How can a small protein grip a largely helical surface where aromatic rings lie among charged and polar side chains? It has to cover the rings without stranding the polar groups away from water. That is the problem this site on a phage-associated protein from Leptotrichiaceae poses for a 66-residue minibinder.

The target, possibly one domain of the full protein: MGGDTVEKIIEVARFIVKRYKEMYSENIDEIKLQKLIYFTQKESILYTGNLLFIEKMKAWRLGPVSIKVRNGYRNRSVNKQNYNLKTFNKYIINNVIIKYGLYSSSKLINLTHKERAWKLARKGLLENERSVNNIDVNLIFDEKERLYDTYWDMYCDEFNDHKGDENDR

The starting binder: MTKEELKKKLLEIIKKIIKEYPQHDYLDVNPDMDVQDALMLALAISKHHGLTEAKELFEKYKEENK

All structures are predicted, and every outcome comes from comparing modelled interfaces, with nothing measured. Each variant is built on the running best, initially the starting binder, and judged against it.

What does K8->E + Y26->W do to the starting binder?

Result: The modelled interface improves, and this variant becomes the running best. In the binder's loop, Y26 lies against target R19, K90, Y91 and N94; the larger tryptophan keeps these neighbours and also reaches target F15. Binder position 8, in helix 1, has no lasting contact before or after, so tryptophan is the likelier cause, though the substitutions are not tested separately.

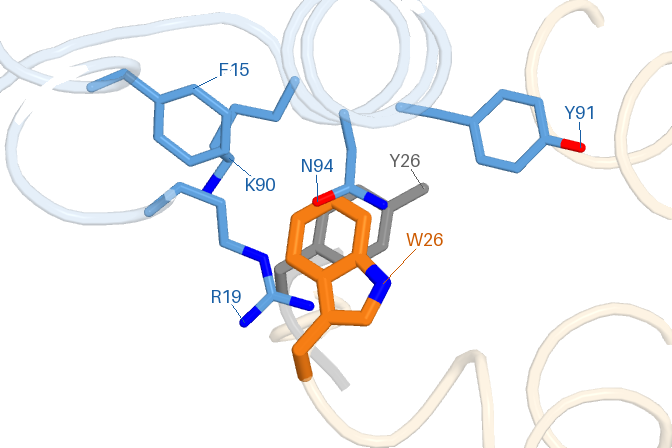
Binder Y26->W with target F15, R19, K90, Y91 and N94, the old side chain gray, the new one orange and target residues blue. Dashes in these pictures mark polar contacts in a single prediction; the discussion ignores those that don't recur across predictions.

How does Q36->M, in helix 2, fare?

Result: The prediction is essentially unchanged, and the running best keeps Q36. Glutamine only grazes target Y155, whereas methionine rests against the ring, but the added nonpolar contact brings no evident benefit.

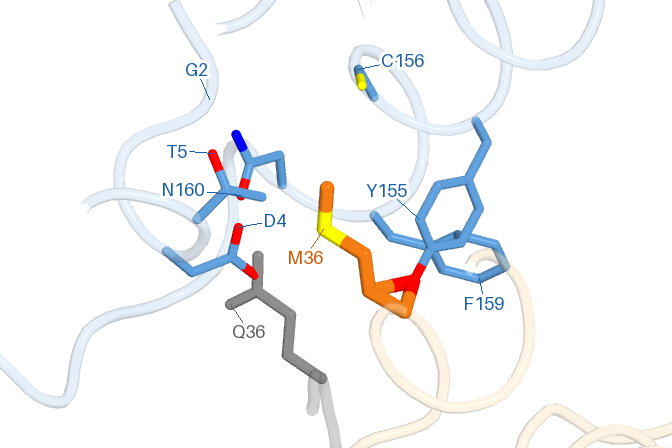
Binder Q36->M with target residues including T5, Y155 and F159.

What follows from M40->I + L43->R, both in helix 2?

Result: By the model, this variant is far less likely to bind, and it is dropped. Binder M40 nestles among target T48, F88, W152 and Y155, and binder L43 meets target W152 and M154. After the change, the model cannot place the binder reliably. A branched isoleucine may fit poorly, or arginine may bring charge into a greasy patch; either could be responsible.

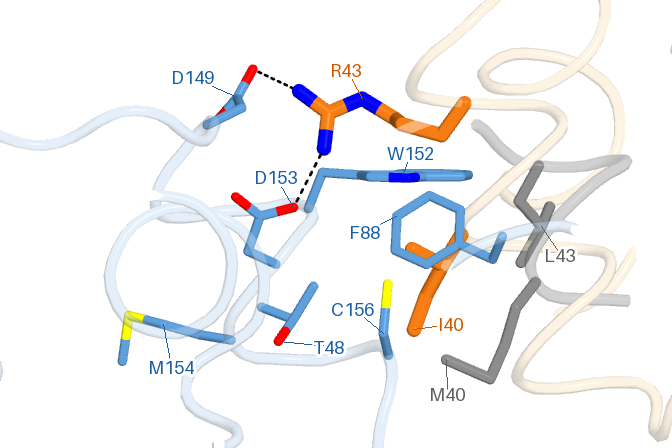
Binder M40->I + L43->R with target residues including T48, F88, W152 and M154.

What about W26->L + A44->L?

Result: The modelled interface deteriorates sharply, so neither substitution is kept. Binder L26 touches target R19 and E22, giving up tryptophan's contacts with target F15, K90, Y91 and N94. In helix 2, binder L44 retains target Y91 and adds target Y47. Losing the broad ring is a plausible cause, although extra bulk at 44 may contribute.

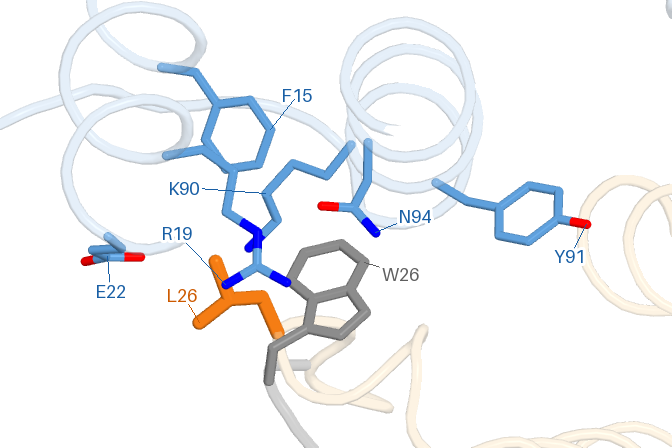
Binder W26->L with target F15, R19, E22, K90, Y91 and N94.

Does V35->M, in helix 2, make a difference?

Result: The design is more likely to bind, by the model, and M35 joins the running best. Valine makes no consistent contact, while the longer, flexible methionine reaches target F159, a suitable aromatic partner. Nearby, binder L39 leaves target F159 and binder Q36 meets target W152, so the gain may partly reflect a resettling of the helix.

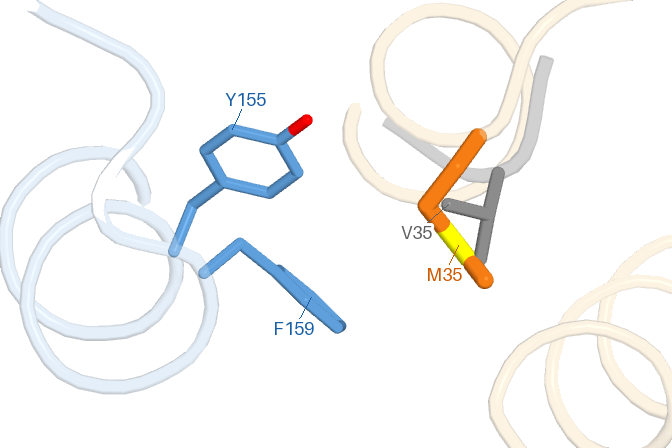
Binder V35->M with target Y155 and F159, the old binder overlaid on the new pose.

What happens with L39->E, a turn further along?

Result: Predicted binding becomes less likely, and L39 stays. Leucine leans on target Y155, but glutamate finds no stable partner. The binder shifts, and its K3 and M35 both lose target F159. A carboxylate, which is costly to withdraw from water, probably suits this aromatic patch poorly.

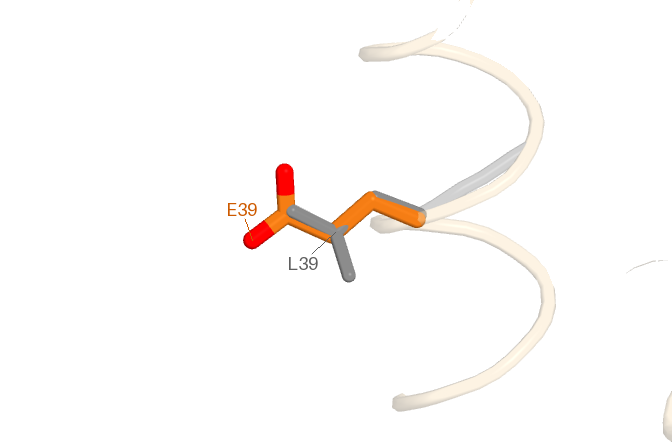
Binder L39->E, the old binder overlaid on the new pose, with no target residue near enough to draw.

How does the loop respond to M33->V?

Result: The modelled interface deteriorates, and the variant is set aside. Methionine lies against target T87, which the shorter valine scarcely reaches, and binder L27 moves from target Y91 to T87. Side-chain length seems to matter here.

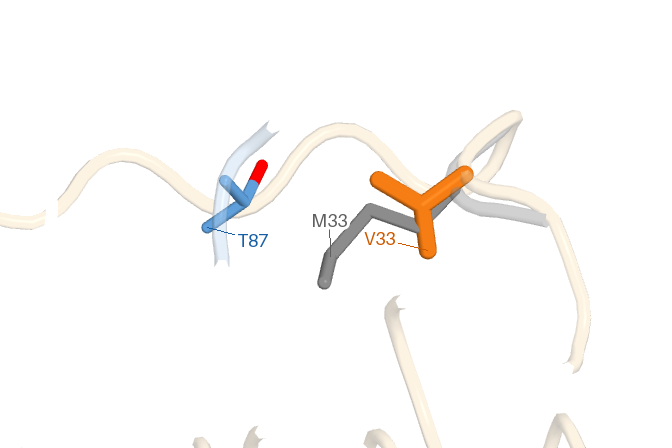
Binder M33->V with target T87.

What comes of H48->F + Y61->R?

Result: The model rates this variant less likely to bind, leaving the running best as it is. Binder position 48, in helix 2, only brushes target Y91 with either ring. In helix 3, binder Y61 covers target E158 and F159, whereas arginine offers just a salt bridge to E158; binder M35 also loses target F159. The charge pair may be a poor trade for aromatic contact, though F48 could share the blame.

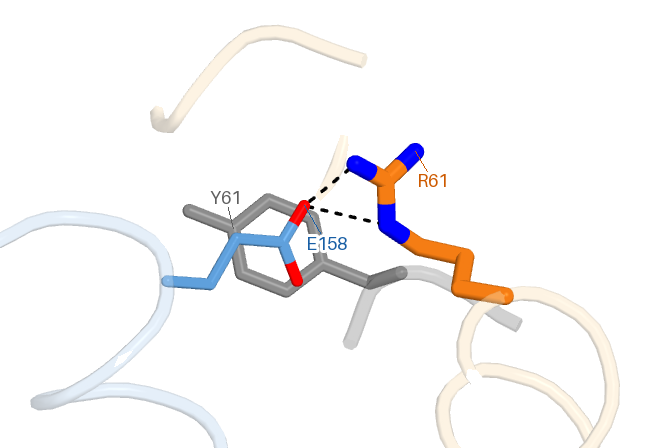
Binder Y61->R with target E158, the old binder overlaid on the new pose.

Where does W26->D + K62->N lead?

Result: There is a large deterioration in the modelled interface, and both are discarded. Binder D26 forms a salt bridge with target R19 and a hydrogen bond with target N94, but loses target F15, K90 and Y91. In helix 3, binder position 62 gives up target E158 and merely skims target Y155. The new polar bonds apparently cannot replace the lost surface contact.

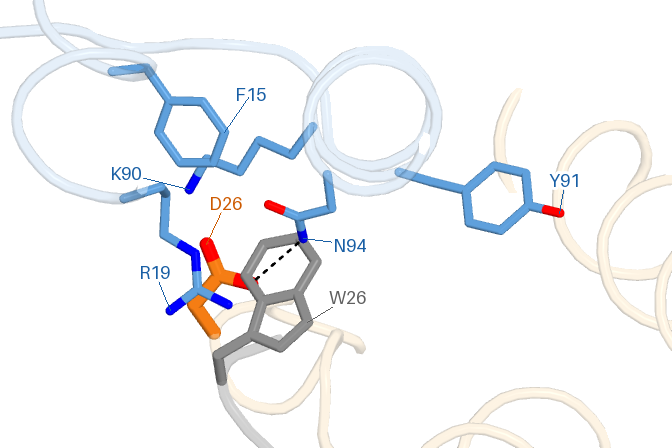
Binder W26->D with target F15, R19, K90, Y91 and N94.

What is the effect of H24->M in the loop?

Result: Binding is less likely in the model, so H24 remains. Methionine settles against target Y91, which histidine hardly touches. However, binder L27 moves from that tyrosine to target T87, and binder K47 loses target Y151. The new contact may simply displace more useful ones.

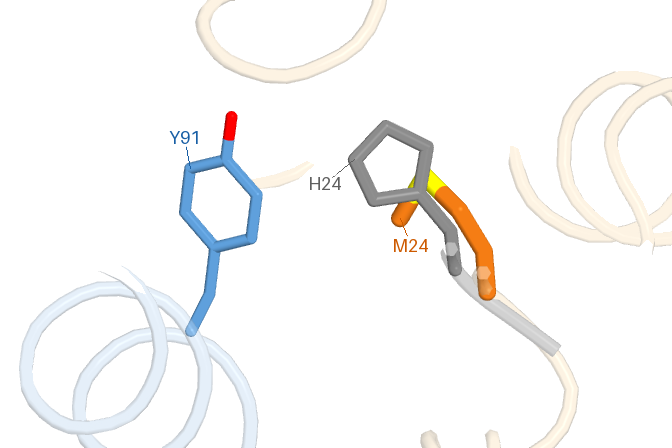
Binder H24->M with target Y91.

How does W26->Q + Q36->I compare?

Result: It is much less likely to bind, by the model, and is not carried forward. Binder Q26 keeps target F15 and R19 but not K90, Y91 or N94. Binder I36 contacts target Y155 and F159, with a backbone hydrogen bond to Y155, but leaves target W152. Binder D37 also loses its hydrogen bonds to the target backbone at T87 and F88. Either substitution could underlie the decline.

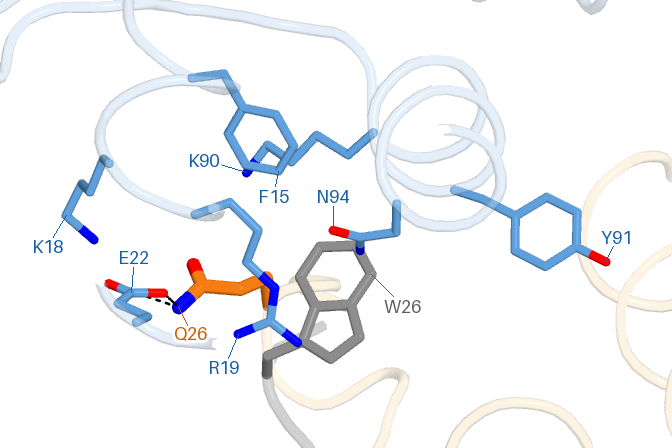
Binder W26->Q with target residues including F15, R19, K90, Y91 and N94.

And W26->D + Y61->F?

Result: The modelled interface deteriorates greatly, and the running best stands. Aspartate again trades tryptophan's broad coverage for polar bonds to target R19 and N94. Binder F61, lacking only the hydroxyl, keeps target E158 but loses target F159. A similarly large decline with a different companion substitution points toward D26, without isolating it.

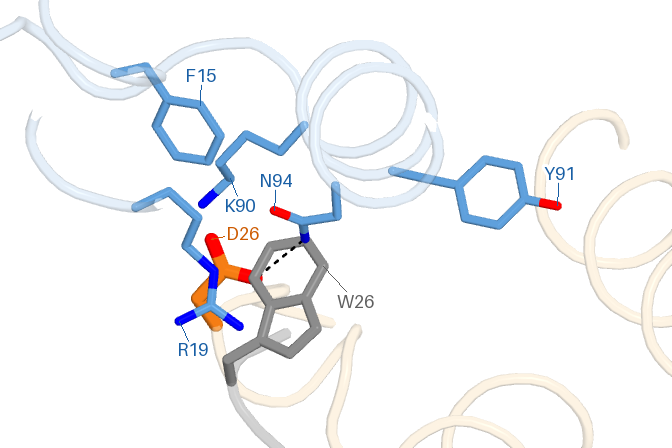
Binder W26->D among target F15, R19, K90, Y91 and N94.

Does K3->M, in helix 1, change anything?

Result: The design is about as likely to bind as before, by the model, and K3 is retained. Both side chains touch target F159, suggesting that lysine's hydrocarbon stem already supplies what methionine offers.

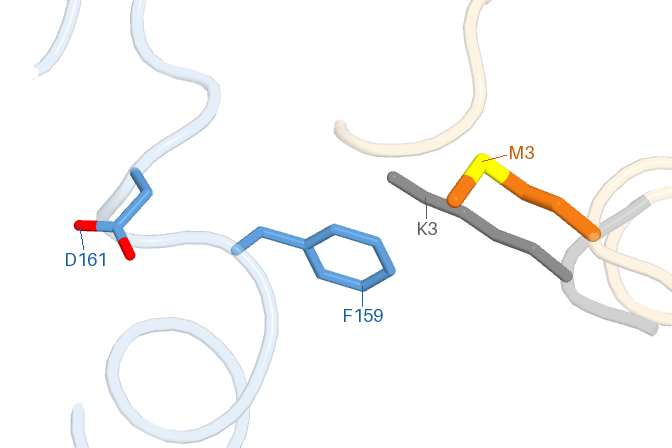
Binder K3->M with target F159 and D161.

What does Q36->L bring?

Result: The modelled interface holds level, and the running best is unchanged. Leucine contacts target M1 in place of target W152 and Y155, while binder M40 and L43 lose target Y151. The contacts do not explain why these changes balance.

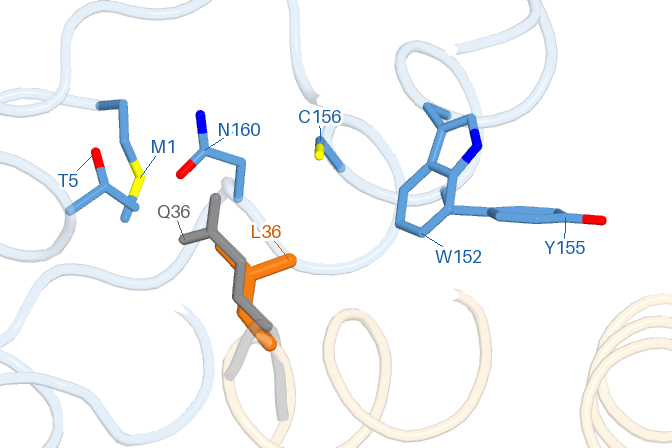
Binder Q36->L with target residues including M1, W152 and Y155.

How does D28->E + H48->Q turn out?

Result: The modelled interface improves, and both substitutions enter the running best. Binder Q48 hydrogen-bonds to target Y91, which histidine only grazes, and binder A44 gains a backbone hydrogen bond to the same tyrosine. In the binder's loop, either acid at 28 makes marginal contact with target T87. A flexible amide partnering the tyrosine is the more apparent explanation, but E28 cannot be excluded.

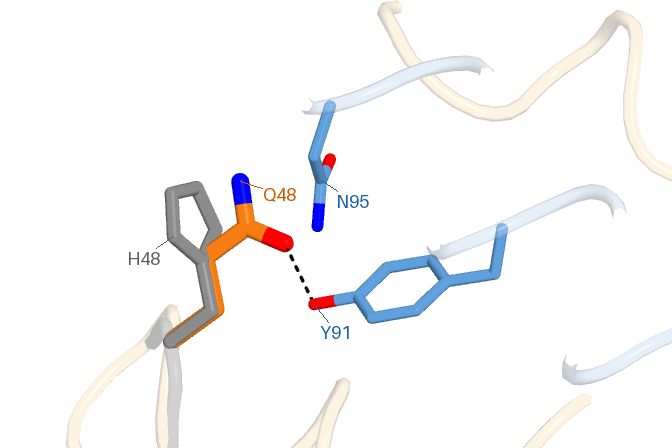
Binder H48->Q with target Y91 and N95.

What happens with W26->E + Q36->Y?

Result: The model finds binding less likely, and neither is adopted. Binder E26 keeps target F15 and R19 and forms a salt bridge with target K18, but it sits near the like charge of target E22 and loses target K90, Y91 and N94. Binder Y36 retains target W152 and Y155 and adds target T5. The new contacts might explain why this decline is smaller than in other variants that replace W26.

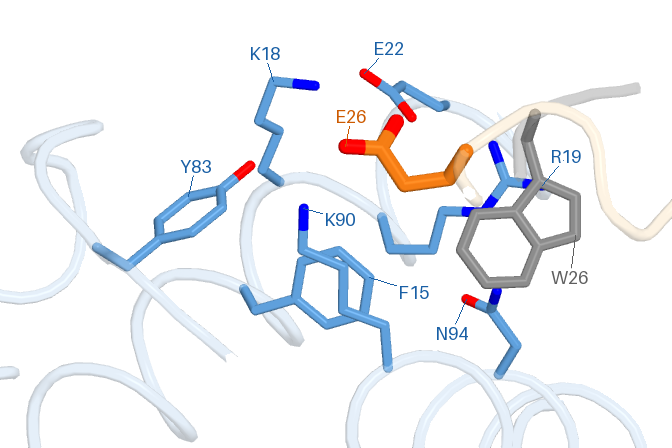
Binder W26->E with target residues including F15, K18, R19 and E22.

Which design is best overall?

It carries K8->E + Y26->W + D28->E + V35->M + H48->Q. By the model it is far more likely to bind than the starting binder, and its interface is predicted with confidence.

Its sequence: MTKEELKEKLLEIIKKIIKEYPQHDWLEVNPDMDMQDALMLALAISKQHGLTEAKELFEKYKEENK

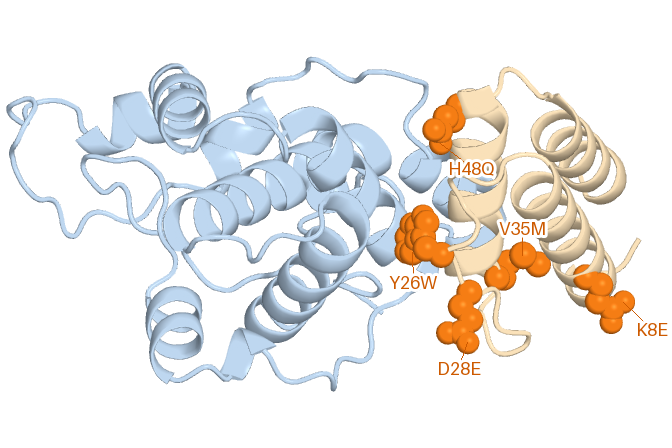
The whole final complex, with the target pale blue, the binder pale orange and side chains that differ from the start as orange spheres.

What does this target want from a binder?

The predictions favor a large aromatic at binder position 26, where tryptophan spans target F15, R19, K90, Y91 and N94. Every variant replacing it fares worse, though each carries another substitution too.

Along helix 2, they favor a nonpolar face: binder M35, L39, M40 and L43 meet target F159, Y155, W152 and Y151 respectively, while binder L41, A44 and I45 gather around target Y91. The long M33 in the binder's loop reaches target T87, and the rings of binder F58 and Y61 cover target E158 and F159.

The preferred design also supplies specific polar partners: binder Q48 for target Y91, binder D34 for target K86, and binder D37 for the target backbone at T87 and F88. Binder position 3 tolerates methionine, and 36 methionine or leucine, without gain.

The predictions argue against shortening binder M33, placing an acid at 39 or putting methionine at 24. On the less direct evidence of paired substitutions, they also disfavor isoleucine at 40 with arginine at 43, and exchanging the rings at 26 or 61 for salt bridges.